A tryptophan, carried on a strand and accompanied by a tyrosine and another tryptophan, is the landmark of this site on a cyclophilin TM1367-like domain-containing protein. The binder is a 122-residue nanobody, numbered sequentially rather than by an antibody convention. All structures here are computed, and the effect of each substitution is inferred from prediction, not measured.

Target: MSTKIKIHTASTGYVEAEIIEEKNPETSKAIIDSLPFESSASTWGEEVYFSIPVDVNEEKSQQEVEIGDCGYWPSGNCFCIFFGRTPASSGDKPVAASPVNVFGRVLGDPKVFNKVKDGETIKVEKA

Starting nanobody: QVQLQESGGGLVQPGGSLTLSCAASGYTFSYAAMGWFRQAPGKENEGVAAINDDGSFITYADSVKGRFTISRDNAKDTVYLRMNSLKPEDTAIYYCASLYSNKDTRYAKSYWGQGTQVTVSS

Initially, the binder's CDR3 lies against target Trp44, Tyr49 and Trp73, while CDR2 reaches target Gln63 and Ala88. Each candidate is compared with its parent, the best design so far. Substitutions are always in the binder.

## Candidate 1

Mutant Leu99→Met/Tyr100→Arg/Lys103→Ile; predicted target binding is greatly diminished. In the parent's CDR3, Leu99 rests against the target's aromatic trio, the Tyr100 backbone hydrogen-bonds to target Tyr49, and Lys103 meets target Asn77. The variant finds no reliable pose, so we cannot single out a cause. The parent stays.

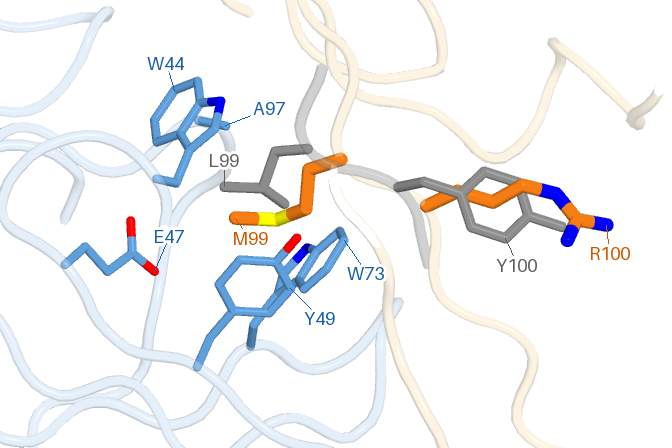
Leu99→Met/Tyr100→Arg near target Trp44, Tyr49 and Trp73, with old side chains gray, new ones orange and target residues blue. Dashes in these pictures mark polar contacts in a single prediction; only those that persist from model to model count as bonds in the text.

## Candidate 2

The Lys103→Tyr variant is predicted to bind far worse. Replacing the flexible, charged chain beside target Asn77 with a ring is enough to leave the docking uncertain. Perhaps this spot cannot accommodate the ring's bulk. We keep the parent.

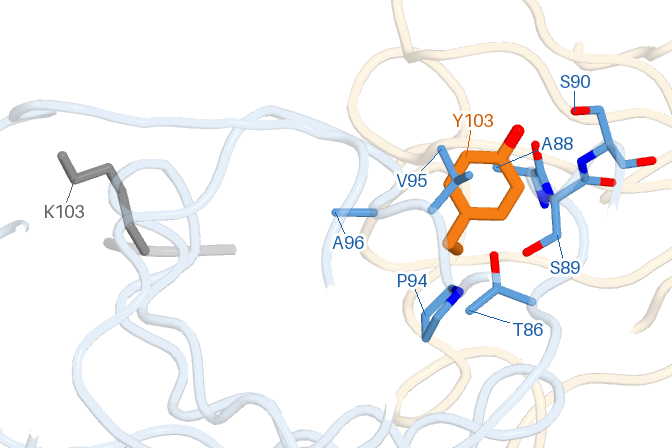
Lys103→Tyr, laid onto the parent's pose, with target Thr86, Ala88, Ser89 and Val95.

## Candidate 3

The modelled grip of Leu99→Asp/Tyr100→Asp/Ser110→Asp loosens sharply. Besides the contacts of positions 99 and 100, the parent uses Ser110 to hydrogen-bond with target Thr43 and Tyr49. No dependable pose remains, plausibly because burying several carboxylates against an aromatic surface is costly. The candidate is dropped.

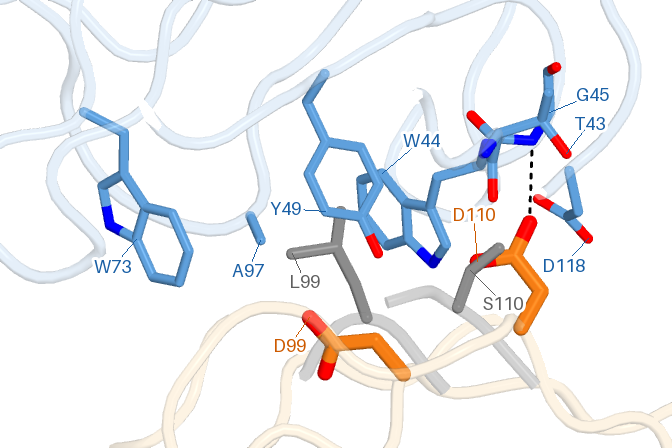
Ser110→Asp and Leu99→Asp near target Thr43, Trp44, Tyr49 and Trp73.

## Candidate 4

Mutant Ala50→Pro; predicted binding is enhanced. In CDR2, alanine touches target Ala88, whereas proline reaches target Ala97 as well. Its compact nonpolar ring seems well matched to these small side chains. Binder Ser110 also settles against target Trp44. This becomes the parent.

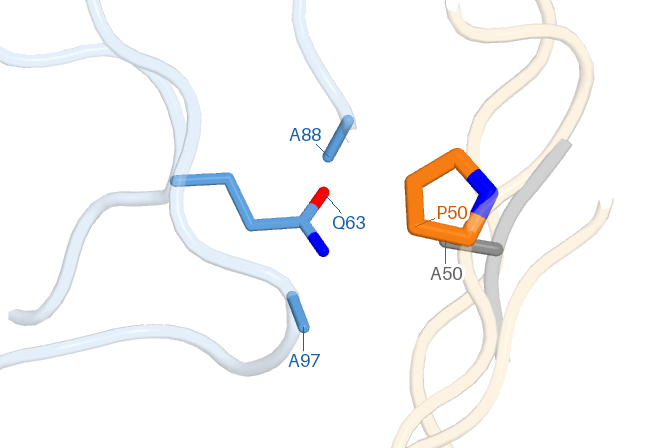
Ala50→Pro, with the old binder laid onto the new pose, beside target Gln63, Ala88 and Ala97.

## Candidate 5

The Pro50→Ile/Phe57→Tyr/Lys103→Tyr variant is expected to bind much worse. It alters the residues facing the target's two alanines, Pro99 and Asn77, and cannot be placed with confidence. Since Tyr103 alone had this effect earlier, we learn little about the CDR2 substitutions. The parent stands.

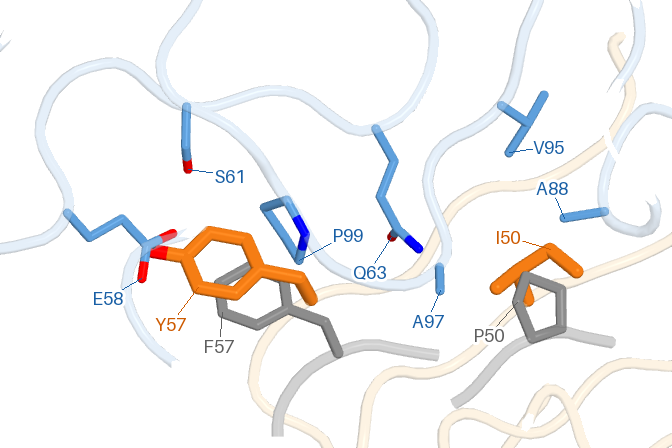
Phe57→Tyr and Pro50→Ile near target Gln63, Ala88, Ala97 and Pro99.

## Candidate 6

The predicted grip of Leu99→Lys tightens greatly. Leucine contacts target Trp44, Tyr49, Trp73 and Ala97. Lysine gives up the alanine but keeps the rings and adds a salt bridge to target Glu47. The likely lesson is that an aromatic pocket can want a charge: lysine's hydrocarbon stem does leucine's job while its tip reaches the acid. Lys99 is carried forward.

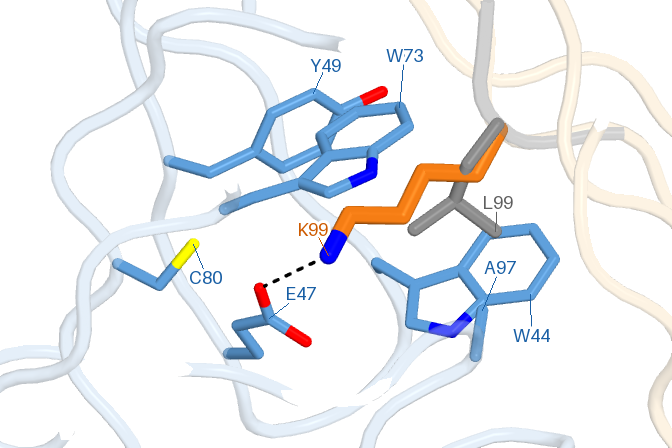
Leu99→Lys among target Trp44, Glu47, Tyr49 and Trp73.

## Candidate 7

Mutant Thr59→Gly/Tyr107→Ile/Ser110→Thr; computed binding is strongly diminished. In CDR2, glycine loses threonine's hydrogen bond to target Gln63. In CDR3, Ile107 loses a faint touch on target Ser51, and Thr110 keeps most of serine's contacts except the backbone bond to target Ser42. The pose shifts, detaching binder framework residues 44 to 46 from target Arg85 and Ser90. No one substitution can be blamed, and none is kept.

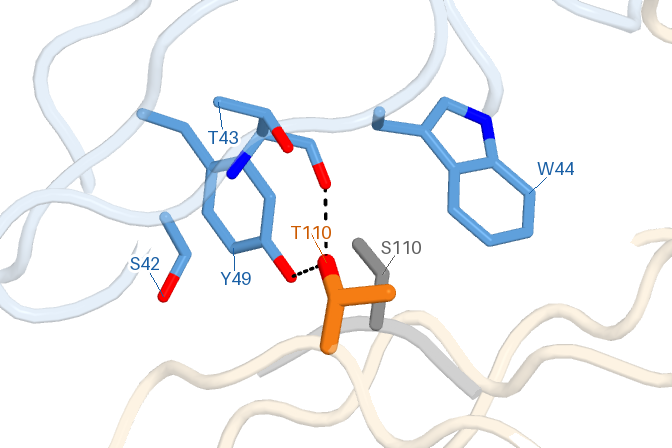
Ser110→Thr beside target Ser42, Thr43, Trp44 and Tyr49.

## Candidate 8

The Thr59→Gly variant is predicted to bind worse. Without a side chain, position 59 only grazes target Gln63, and binder Pro50 parts from target Ala88. New contacts elsewhere, including binder Ala33 against target Trp73, apparently do not compensate in this parent. Thr59 stays.

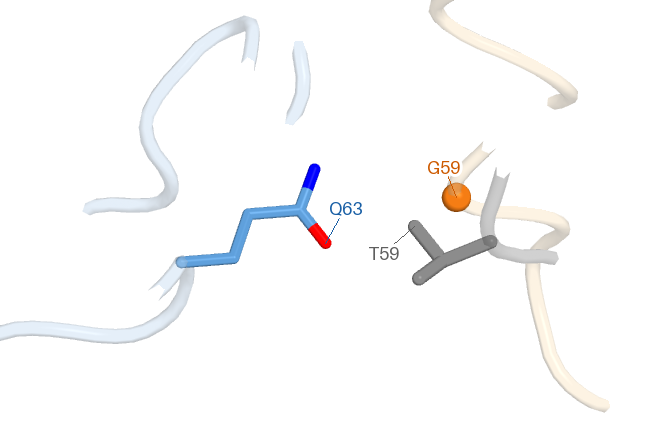
Thr59→Gly beside target Gln63.

## Candidate 9

The modelled grip of Tyr31→Trp/Pro50→Thr/Ser98→Glu loosens markedly. In the parent, Tyr31 of CDR1 and Ser98 of CDR3 just brush target Trp73 and Trp44, respectively. Both grow larger, while the proline beside the target's alanines turns polar. With no credible pose, the cause remains open and the parent is retained.

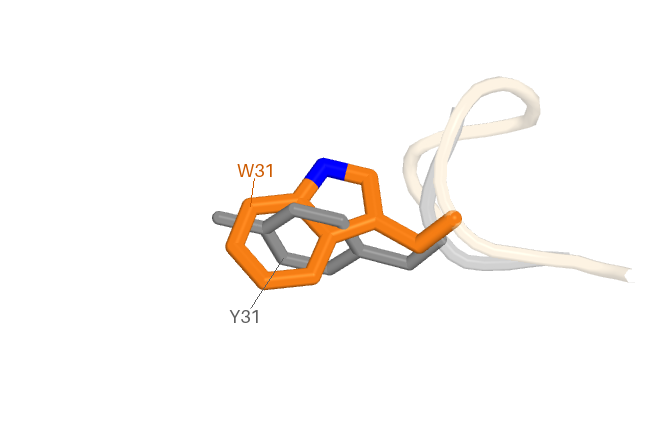
Tyr31→Trp, laid onto the parent's pose, with no target residue close enough to draw.

## Candidate 10

Mutant Phe57→Gln/Ala97→Val/Lys99→Leu; predicted binding is greatly diminished. Gln57 keeps target Pro99 but loses Gln63, and Val97 in CDR3 adds target Pro87 to its contact with Trp44. Leu99 still fits among the rings but cannot pair with target Glu47. Given candidate 6, that missing salt bridge is the leading suspect. The parent remains.

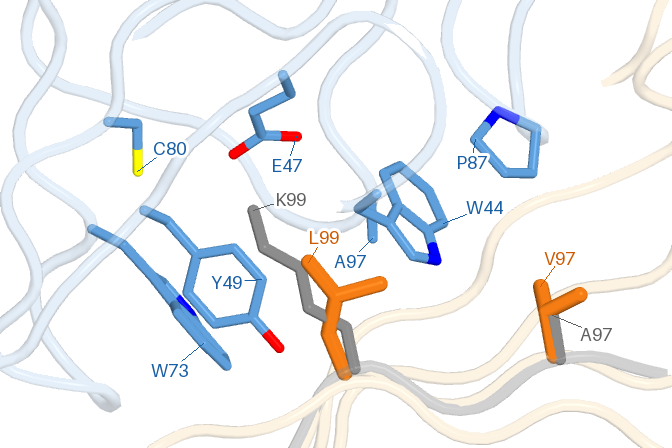
Lys99→Leu and Ala97→Val near target Trp44, Glu47, Tyr49, Trp73 and Pro87.

## Candidate 11

The Ser101→Leu/Tyr107→Lys/Lys109→Leu variant is expected to bind far worse. In the parent's CDR3, Ser101 hydrogen-bonds to the backbone of target Gly76, Tyr107 skims target Ser51, and the Lys109 backbone bonds to target Tyr49. The variant has no trustworthy pose. Leucine may crowd the serine's niche, though this is not tested separately. Nothing is carried forward.

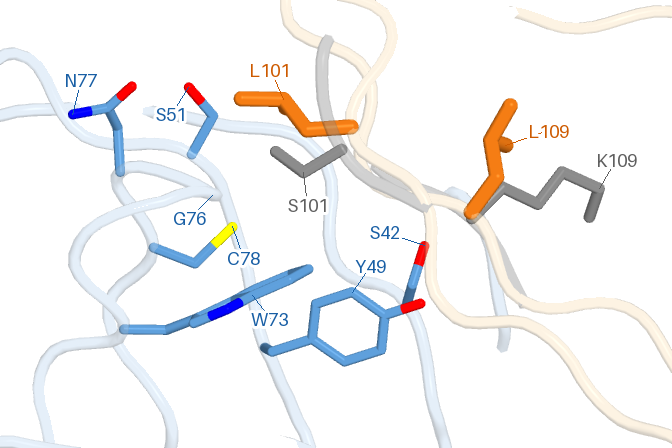
Ser101→Leu and Lys109→Leu near target Ser42, Tyr49, Trp73 and Gly76.

## Candidate 12

The computed grip of Phe57→Tyr/Ala97→Ser/Tyr107→Phe tightens. Tyr57 keeps target Pro99 and trades Gln63 for a hydrogen bond to target Glu58, which a hydroxyl makes possible. Ser97 sits only lightly against target Trp44, and Phe107 stays marginal at target Ser51. Binder Lys103 also gains a bond to the backbone of target Pro74. The credit cannot be divided, and all three substitutions enter the parent.

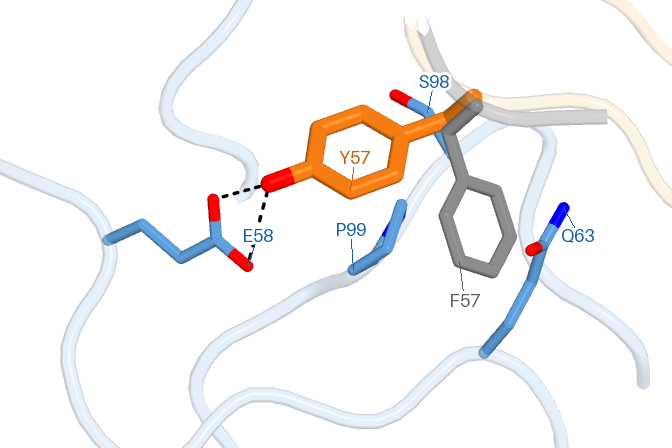
Phe57→Tyr among target Glu58, Gln63, Ser98 and Pro99.

## Candidate 13

Mutant Tyr57→Phe/Ile58→Thr/Thr59→Gly; predicted binding is roughly preserved. Phe57 loses target Glu58 but lies across target Gln63, Ser98 and Pro99. Position 58 makes no lasting contact either way, and Thr59 hardly reaches target Gln63 in this parent, so glycine may have little to lose. Binder Lys109 gains a salt bridge to target Asp118. With no clear gain, the parent stays.

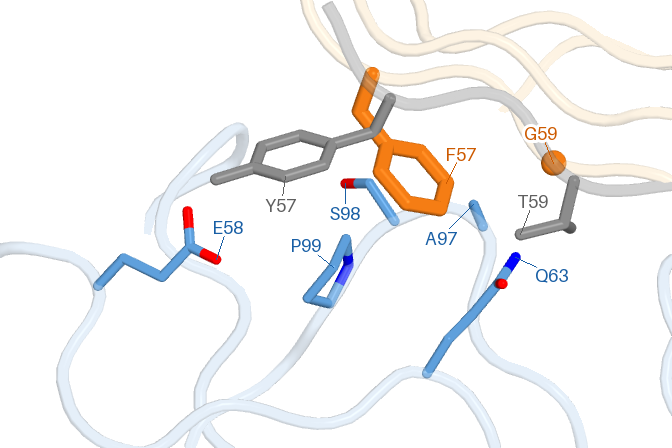
Tyr57→Phe and Thr59→Gly near target Glu58, Gln63, Ser98 and Pro99.

## Candidate 14

The Asp53→Ser/Tyr57→Phe/Ser97→Asp variant is predicted to bind better. Ser53 in CDR2 gives up a slight contact with target Ser75, and Phe57 again leaves target Glu58 for Gln63 and Ser98. Asp97 turns a glancing contact with target Trp44 into a hydrogen bond, as suits a carboxylate near an indole NH. The bridge from binder Lys109 to target Asp118 also appears. The Trp44 bond is an attractive explanation, but it is not isolated. This is the new parent.

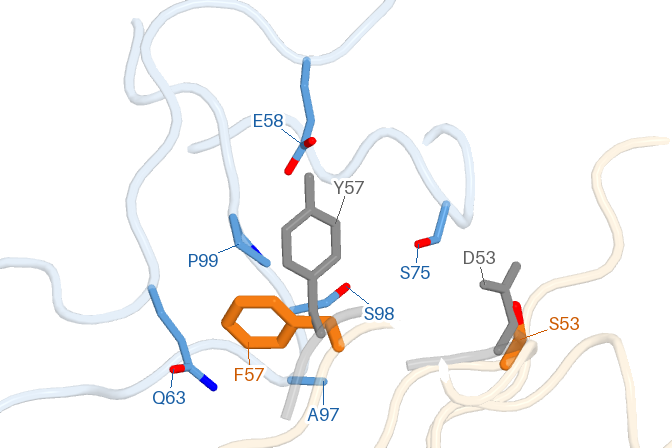
Tyr57→Phe and Asp53→Ser near target Glu58, Gln63, Ser75 and Pro99.

## Candidate 15

The modelled grip of Thr59→Gly neither tightens nor loosens appreciably. The hydrogen bond to target Gln63 disappears, as does the backbone bond from binder Ser110 to target Tyr49. The contacts do not explain why glycine is tolerated here but costly in candidate 8. We keep Thr59.

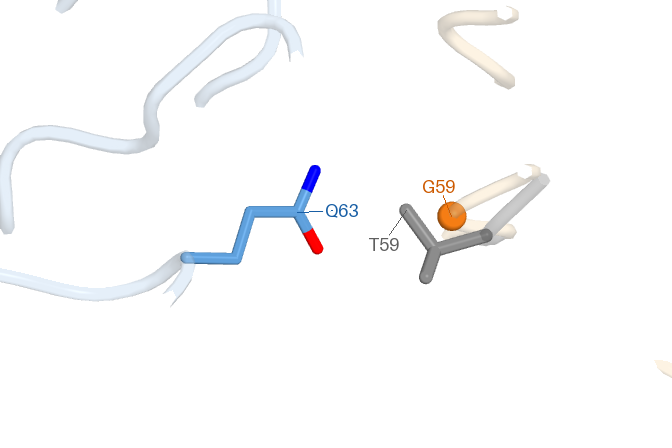
Thr59→Gly next to target Gln63.

## Candidate 16

Mutant Pro50→Ala/Asp97→Ala/Lys99→Leu; predicted binding is greatly diminished. These reversions lose, respectively, the contact with target Ala97, the hydrogen bond to target Trp44 and the salt bridge to target Glu47. The pose shifts, and the framework lets go of target Arg85 and Ser90. This agrees with the earlier single substitutions at 50 and 99, and the parent stands.

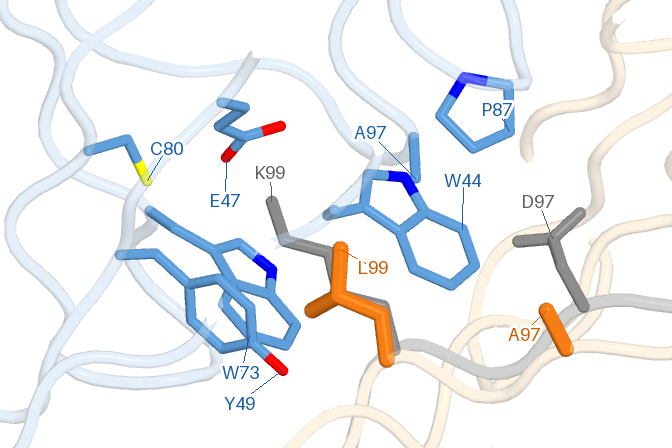
Lys99→Leu and Asp97→Ala near target Trp44, Glu47, Tyr49 and Trp73.

## What the target wants

The best design is candidate 14, carrying Ala50→Pro/Asp53→Ser/Ala97→Asp/Leu99→Lys/Tyr107→Phe. It is predicted to bind far better than the start, with a confidently modelled interface.

Final nanobody: QVQLQESGGGLVQPGGSLTLSCAASGYTFSYAAMGWFRQAPGKENEGVAPINSDGSFITYADSVKGRFTISRDNAKDTVYLRMNSLKPEDTAIYYCDSKYSNKDTRFAKSYWGQGTQVTVSS

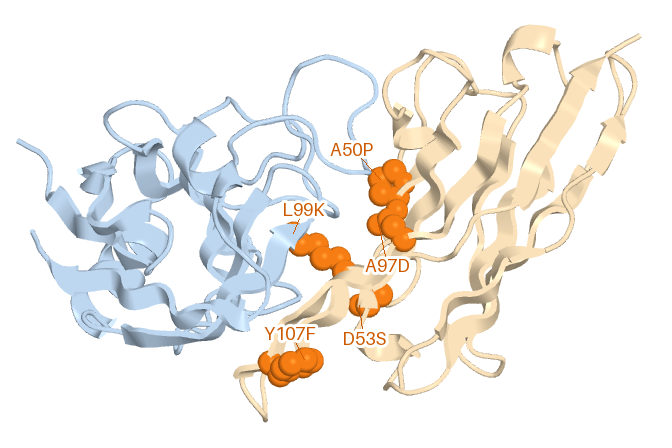
The final complex, target pale blue and binder pale orange, with side chains that differ from the start as orange spheres.

Above all, the predictions favor lysine at binder position 99, long enough to lie among target Trp44, Tyr49 and Trp73 and charged to pair with Glu47. They also favor proline at 50 against target Ala88 and Ala97. On less direct evidence, they support aspartate at 97 bonding to target Trp44, and either aromatic residue tried at 57 against target Pro99. Threonine at 59 helps in one parent and is dispensable in others.

Around this core, the best model retains small polar serines at 101 and 110, Lys103 by target Asn77, Lys109 paired with target Asp118, and framework contacts along the target loop from Arg85 to Ser90. The predictions argue against tyrosine at 103 and a return to leucine at 99. They also disfavor aspartates at 99, 100 and 110 together, and combinations that pull the framework off that loop.